A nanobody against Arabidopsis GALT6

The surface this nanobody covers on GALT6, a hydroxyproline O-galactosyltransferase from Arabidopsis thaliana, is made of strands and loops that mix charged side chains with methionine and tryptophan. All structures and binding outcomes here are predictions from modeled complexes, not measurements.

Target: NIMELPCGLTLGSHITVVGKPRAAHSEKDPKISMLKEGDEAVKVSQFKLELQGLKAVEGEEPPRILHLNPRLKGDWSGKPVIEQNTCYRMQWGSAQRCEGWRSRDDEETVDGQVKCEKWARDDSITSKEEESSKAASWWLSRLIGRSKKVTVEWPFPFTVDKLFVLTLSAGLEGYHVSVDGKHVTSFPYRTGFTLEDATGLTINGDIDVHSVFAG

Starting nanobody, numbered sequentially along its chain: QLQLQESGPGLVKPSETLSLTCTVSGGSISSRSYYWGWIRQPPGKGLEWIGHITYSGSTRYNPSLENRVTISVDTSKNQFSLKLSSVTAADTAVYYCARGRYDYYKEVLWNHRGQGTLVTVSS

Co-folded model of the target and the binder:
Amino acid sequence: NIMELPCGLTLGSHITVVGKPRAAHSEKDPKISMLKEGDEAVKVSQFKLELQGLKAVEGEEPPRILHLNPRLKGDWSGKPVIEQNTCYRMQWGSAQRCEGWRSRDDEETVDGQVKCEKWARDDSITSKEEESSKAASWWLSRLIGRSKKVTVEWPFPFTVDKLFVLTLSAGLEGYHVSVDGKHVTSFPYRTGFTLEDATGLTINGDIDVHSVFAG
Amino acid sequence: QLQLQESGPGLVKPSETLSLTCTVSGGSISSRSYYWGWIRQPPGKGLEWIGHITYSGSTRYNPSLENRVTISVDTSKNQFSLKLSSVTAADTAVYYCARGRYDYYKEVLWNHRGQGTLVTVSS
């Protein structure tokens, strides 16, 4: 572990990580991109930050209470994403994927914060649109001349070679992740884990970690 | 809805070959998106990854078992199988088949697992 948490976490605890993502590298067997044949090289830049608990049985890996996985490049969608999950006894739960936009009318919150904040695509801020439904809703809006709702989004929270400050905090309903002072994602607590169960923090991948501290 | 079902003999004699089949329903084993694997849990011990196979037949095995393990796929029957040779009492375990996808860090994200089948190695 990069940091031990001997008494786990408590409500209001936070952990701060200062780091710098590394440039993408060619990966011959790209695990997170399965849209292509298995031998085709893909450029990958990703890292993971995990809260871990005590192993349930000797010989097993510690549970991953929170698996936070920013994918700057190489995700199967072709876009930067942040994926979050839990793993206990070799069983992963349902992934929470933050893709920079939201499926419309089903916005979910954790402690009043959205599970996934939005970030801009490569085009201008004014070109963003609400994705409430796929092709049918879009072409109908254009046909009748109604303007779409345009929201201003900020960029993907992580940039290669740029220092970031990530804060992970424990709220009443879940974990909250901010980067450079702006909310990015929240992950609701999952069944079977309490805050005191989070006894370690690890960080691995395409990242240079500069400092980690608790407050 | 995806279902995985293990089948095979529940009793195997020492030195013989343990053979299990996993039948996949509600999904296709030919999918390029998934890995198909075997996991076991000996009595009183933790879960142990045995190995996995892709739609194309590419395999990876636990180094501690690789000399005795063969995993194969039969796409026409939507099944994959495990053979573990030269078994001993230490191979007594509940055996699970599973479906997953890879994480970038050489780890399969197992997100579905069968109910498991007990295989006892005994004279």
């Amino acid at each position: 572990n990069i940091m031990e948490l001997p008494c786990g976490l408590t409500l209001g605890s936070h952990i701060t990580v200062v780091g710098k993502p590394r440039a993408a590298h060619s990966e011959k067997d790209p695990k997170i991109s399965m849209l292509k044949e298995g031998d085709e090289a893909v450029k990958v830049s990703q890292f993971k930050l995990e809260l871990q608990g005590l192993k349930a049985v000797e010989g097993e890996e510690p549970p991953r209470i929170l698996h936070l996985n920013p994918r700057l490049k190489g995700d199967w969608s072709g876009k930067p994403v942040i994926e979050q999950n839990t793993c206990y006894r070799m069983q992963w739960g349902s992934a929470q994927r933050c893709e920079g936009w939201r499926s419309r009318d089903d916005e979910e919150t954790v402690d009043g914060q959205v599970k996934c904040e939005k970030w801009a695509r490569d085009d201008s801020i004014t070109s963003k649109e609400e994705e409430s439904s796929k092709a049918a809703s879009w072409w109908l809006s254009r046909l009748i001349g109604r303007s779409k709702k345009v929201t201003v989004e900020w960029p993907f929270p992580f940039t290669v070679d740029k220092l970031f400050v990530l804060t992970l905090s424990a709220g009443l309903e879940g974990y909250h992740v901010s980067v450079d002072g702006k909310h990015v994602t929240s992950f609701p607590y999952r069944t079977g884990f309490t805050l005191e169960d989070a006894t370690g923090l690890t960080i691995n991948g395409d990242i240079d970690v500069h400092s980690v501290f608790a407050g | 809805q995806l279902q995985l079902q293990e089948s095979g003999p529940g009793l195997v004699k020492p030195s013989e070959t343990l053979s299990l089949t996993c039948t996949v329903s509600g999904g296709s084993i030919s999918s390029r998106s998934y890995y198909w694997g075997w996991i076991r849990q000996p009595p009183g011990k933790g879960l142990e990854w045995i190995g996995h196979i892709t739609y194309s037949g590419s395999t990876r095995y636990n180094p501690s078992l690789e000399n005795r393990v063969t995993i194969s796929v039969d796409t026409s029957k939507n099944q994959f199988s495990l053979k573990l040779s030269s078994v001993t009492a230490a191979d007594t375990a509940v055996y699970y088949c599973a479906r997953g996808r890879y994480d970038y860090y050489k780890e399969v994200l197992w997100n579905h697992r069968g109910q498991g089948t007990l295989v006892t190695v005994s004279s």

At the start, the binder's CDR3 loop places Y105 against target Q46 and G205, and L109 to N111 alongside target M90 to W92. Each mutant is compared with the working design, meaning the best so far.

Is E107Y/W110I bad news for binding? Yes, the prediction is far worse. Binder E107 had formed a salt bridge with target R64, while W110 lay against target M90 and paired backbones with W92. Tyrosine cannot keep that charge pair, but the mutant has no reliable pose, and neither mutation can be blamed alone.

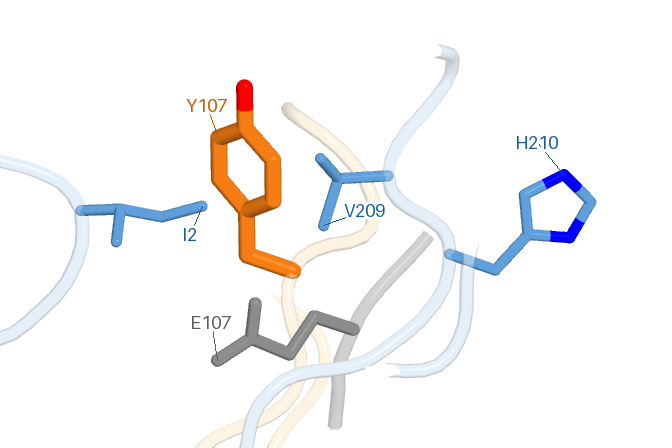
E107Y is shown near target I2, V209 and H210, with the old binder laid onto the new pose, the old side chain gray, the new one orange and the target's residues blue. Dashes in these pictures mark polar contacts in a single prediction; the discussion ignores those that don't recur across predictions.

Would swapping to Y35F/Y105F improve the binder? No, it is a predicted setback. Both sites lose a hydroxyl. In CDR1, F35 lets go of target M34, while F105 trades target Q46 for K48 and N204. Binder N111 also loses its hydrogen bond to target Q91, and new contacts elsewhere apparently do not compensate.

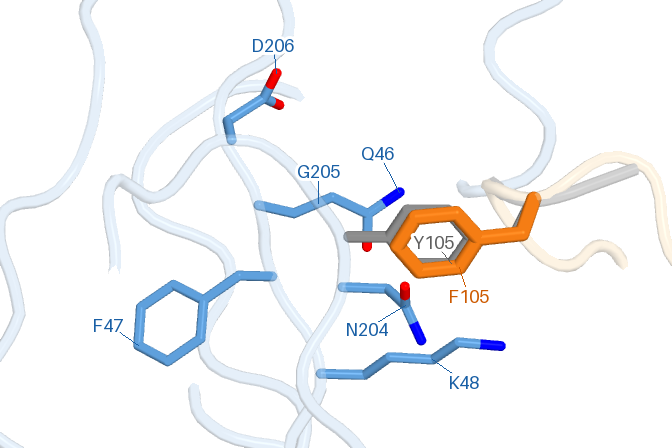
Y105F is shown with target Q46, K48, N204 and G205.

Is the nanobody a worse binder after Y105W/N111Q? No, it is predicted to bind about the same. The larger W105 keeps target Q46 and G205 and adds F47, K48 and N204, but Q111 loses the hydrogen bond to target Q91 and only grazes it. A gain and a loss may cancel, and the starting design stays.

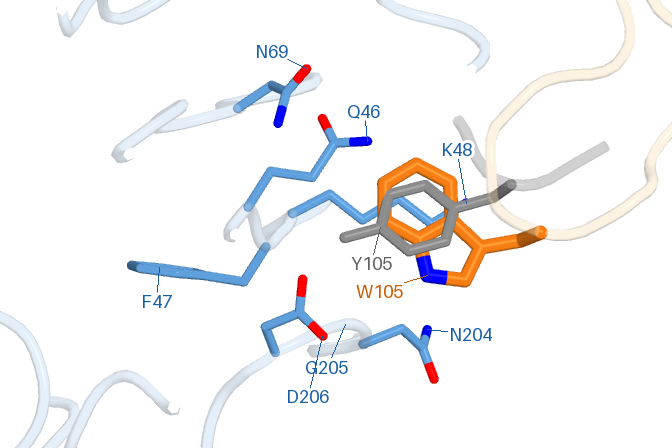
Y105W is shown with target Q46, F47, K48, N204 and G205.

Were the binder to carry Y105W/N111D, how would it fare? It is predicted to do slightly better, and this becomes the working design. W105 again spreads across the target's strand residues, while D111 preserves the hydrogen bond to target Q91. Only position 111 differs from the previous mutant, so aspartate seems to suit it better than glutamine, perhaps through shorter reach or negative charge.

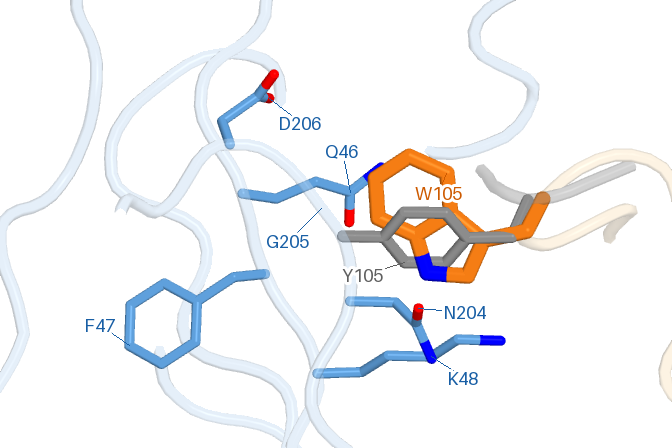
Y105W is shown with target Q46, F47, K48 and G205.

Will D111K let the binder engage the target more strongly? No, predicted binding is far weaker. D111 had hydrogen-bonded to target Q91, and the mutant finds no convincing placement. A long, positive side chain may be unwelcome beside the target loop bearing R89, though no dependable contacts confirm this.

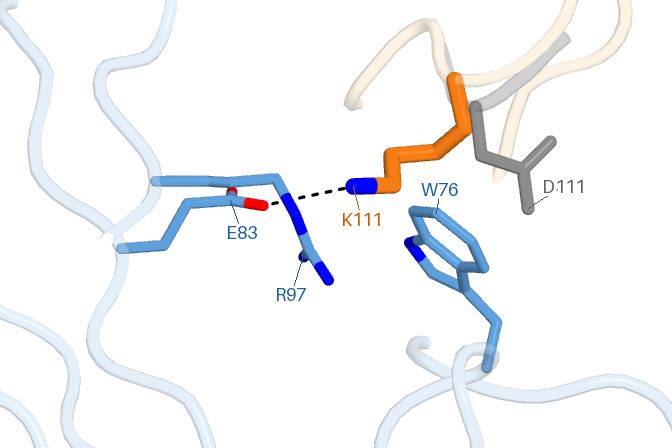
D111K is shown near target W76, E83 and R97, with the old binder laid onto the new pose.

So if I introduce K106M/D111N, does binding go down? Yes, it is predicted to drop sharply, leaving no trustworthy pose. In CDR3, K106 had no consistent target partner, and asparagine at 111 made the bond to target Q91 in the starting design. The contacts do not explain so large a loss.

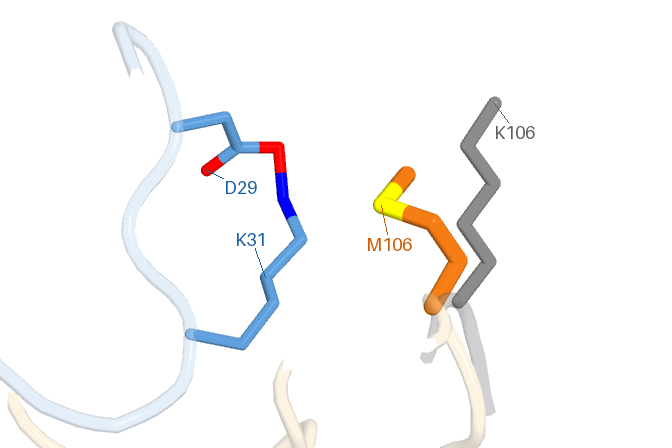
K106M is shown with target D29 and K31.

May I ask whether W110I alone is bad news for binding? Yes, it is predicted to be worse. I110 still touches target M90 and forms backbone hydrogen bonds with M90 and W92, but the pose shifts and binder R113 loses its bond to the backbone of target R89. A branched aliphatic side chain may seat this stretch less well than a flat ring.

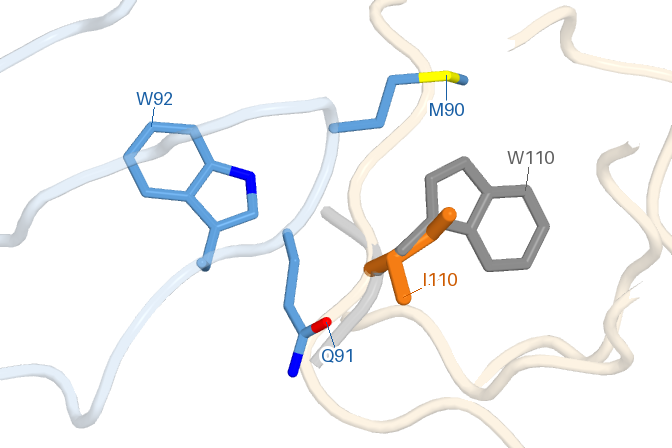
W110I is shown with target M90, Q91 and W92.

Would swapping the working design for the R60W mutant be an improvement? No, the predicted change is lateral, and it is not kept. In CDR2, R60 had no lasting target contact, whereas W60 rests on target K31 and I32. Binder Y35 and Y102 also gain hydrogen bonds, so added contacts need not mean a better design.

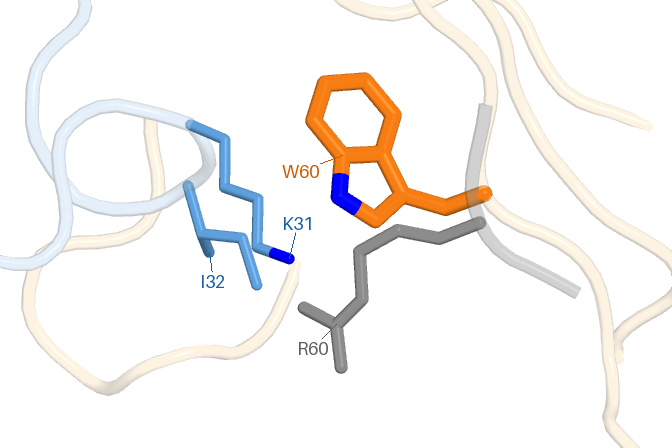
R60W is shown with target K31 and I32.

Is the binder worse after L109T/D111N? Yes, its computed binding is far worse. L109 had leaned on target W92 and D111 had bonded to target Q91, but the mutant cannot be placed with confidence. Smaller, more polar threonine may give up useful hydrophobic contact, although its effect cannot be separated from the loss of charge at 111.

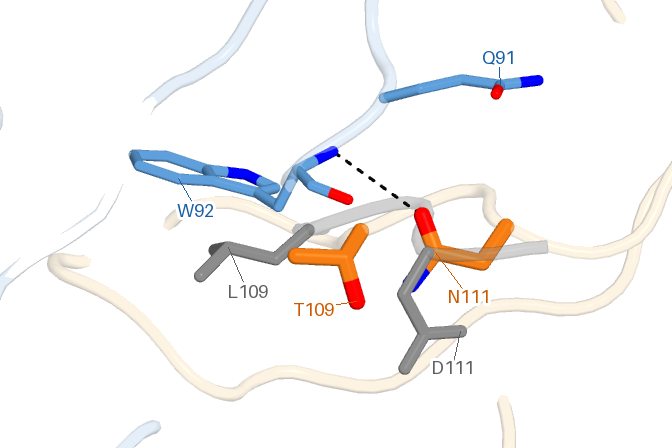
L109T/D111N is shown with target Q91 and W92.

Were the binder to carry R60Y, how would it compare? It is expected to fare far better, and it becomes the working design. Where arginine had no stable partner, Y60 lies against target K31. Binder E107 gains a salt bridge to target K48, and binder Y102 and L109 reach target I32 and C87 respectively, though framework contacts with target M90 and R89 are lost. Removing a positive charge near a lysine may help, but tryptophan did that too without benefit, so tyrosine's size or hydroxyl probably matters.

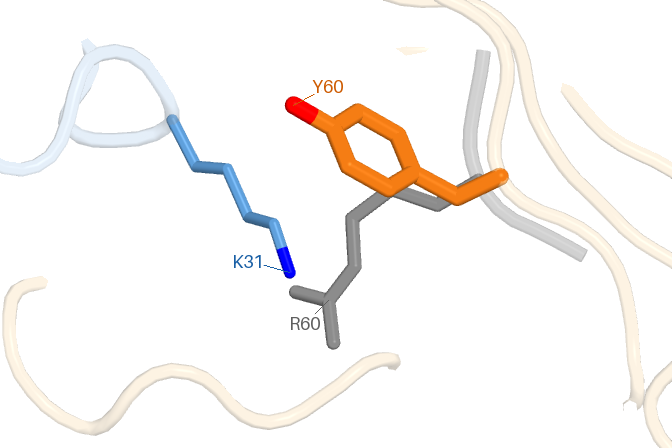
R60Y is shown with target K31.

Will W110F let the binder hold the target more strongly? Yes, modeled binding is stronger, and the mutation is carried forward. F110 keeps the backbone bonds to target M90 and W92 but gives up packing against M90, which binder framework residue I39 now touches. Binder Y104 trades packing against target I32 for a backbone bond, and W105 gains a hydrogen bond to target Q46. Given the isoleucine result, a smaller side chain that remains aromatic may let the loop settle better.

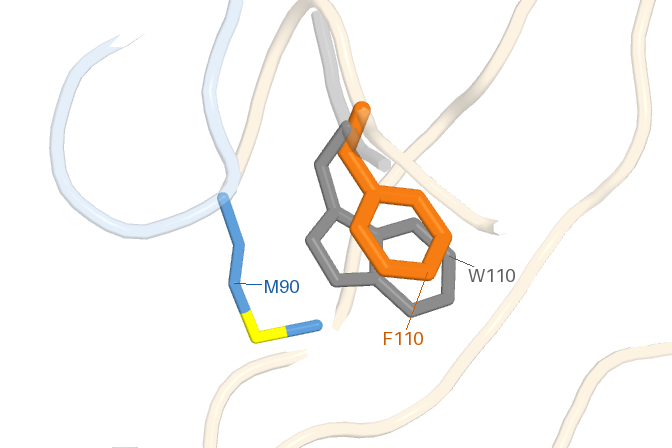
W110F is shown with target M90.

So if I introduce D103F/D111Q, does binding drop? Yes, the predicted fall is large. In CDR3, position 103 exchanges a hydrogen bond to target Q46 for contact with R71, while position 111 goes from brushing target Q91 and W92 to resting on W92. Binder Y60 loses target K31, and Y55 its bond to target M34. Removing both negative charges may be costly on a surface rich in lysine and arginine.

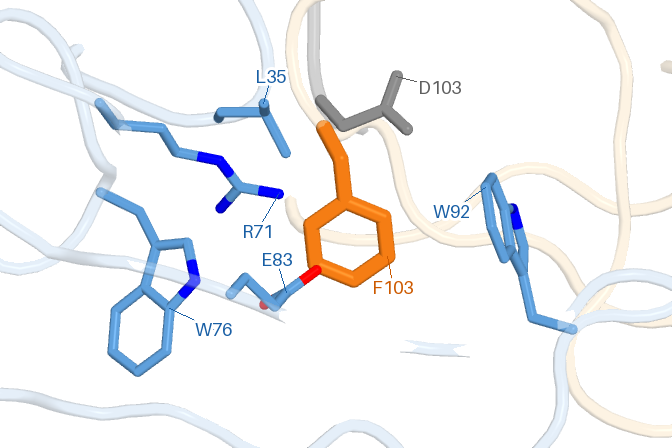
D103F is shown with target L35, R71, W76, E83 and W92.

Is Y102M bad news for binding? No, it is predicted to be neither good nor bad, and the working design stays. This CDR3 tyrosine covered target I32, S33 and M34, while methionine covers K31, I32 and S33. With gains and losses elsewhere, a flexible hydrophobic chain seems an adequate substitute.

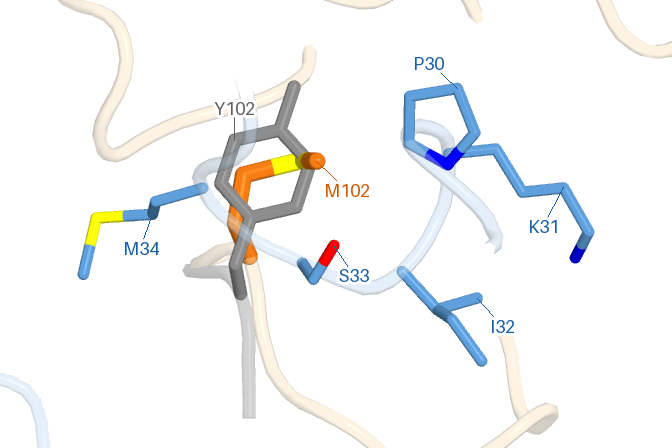
Y102M is shown with target P30 through M34.

Would swapping to S33W/Y55N improve the binder? No, it is a sideways move in the prediction and is not kept. Binder S33 in CDR1 only skimmed target M34, whereas W33 lies against M34 and W76. In CDR2, N55 gives up tyrosine's packing and hydrogen bond with target M34 and touches target S33 instead. These changes may offset each other.

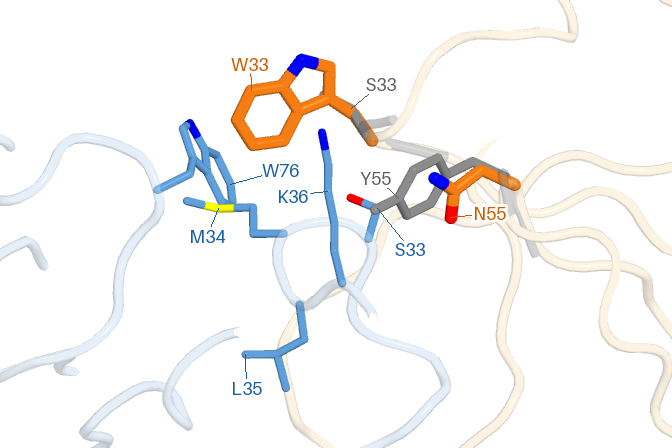
S33W/Y55N is shown with target S33, M34, K36 and W76.

The best design overall carries R60Y/Y105W/W110F/N111D. It has a confidently modeled interface and is predicted to bind far better than the start.

Its sequence: QLQLQESGPGLVKPSETLSLTCTVSGGSISSRSYYWGWIRQPPGKGLEWIGHITYSGSTYYNPSLENRVTISVDTSKNQFSLKLSSVTAADTAVYYCARGRYDYWKEVLFDHRGQGTLVTVSS

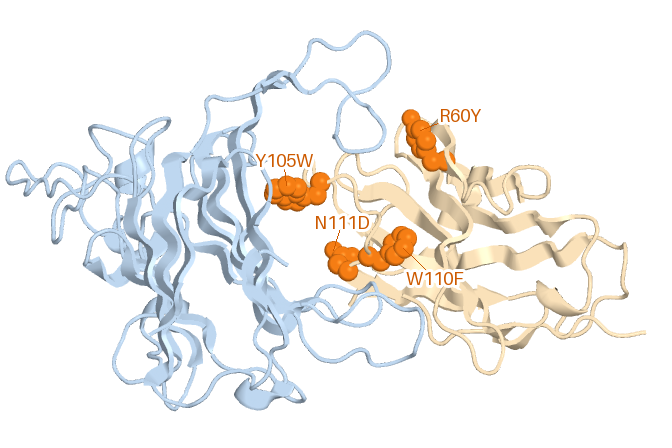
The whole final complex is shown with the target pale blue, the binder pale orange and the side chains of R60Y/Y105W/W110F/N111D as orange spheres.

What does this target want from a binder? The predictions favor an interface carried by CDR3, with backbone pairing from binder Y104 to target I32 and from position 110 to target M90 and W92. The clearest side-chain preferences are phenylalanine at binder 110 and, in CDR2, tyrosine at 60 against target K31. Less certainly, since these positions changed only alongside others, the predictions favor a broad aromatic at 105 over the target's strands, an acid at 107 facing target K48 and R64, and a hydrophobic residue at 109 against target W92. Short, acidic aspartate suits binder 111, while 102 accepts tyrosine or methionine. The predictions argue against isoleucine at 110, lysine at 111 and combinations that strip CDR3 of its acidic residues.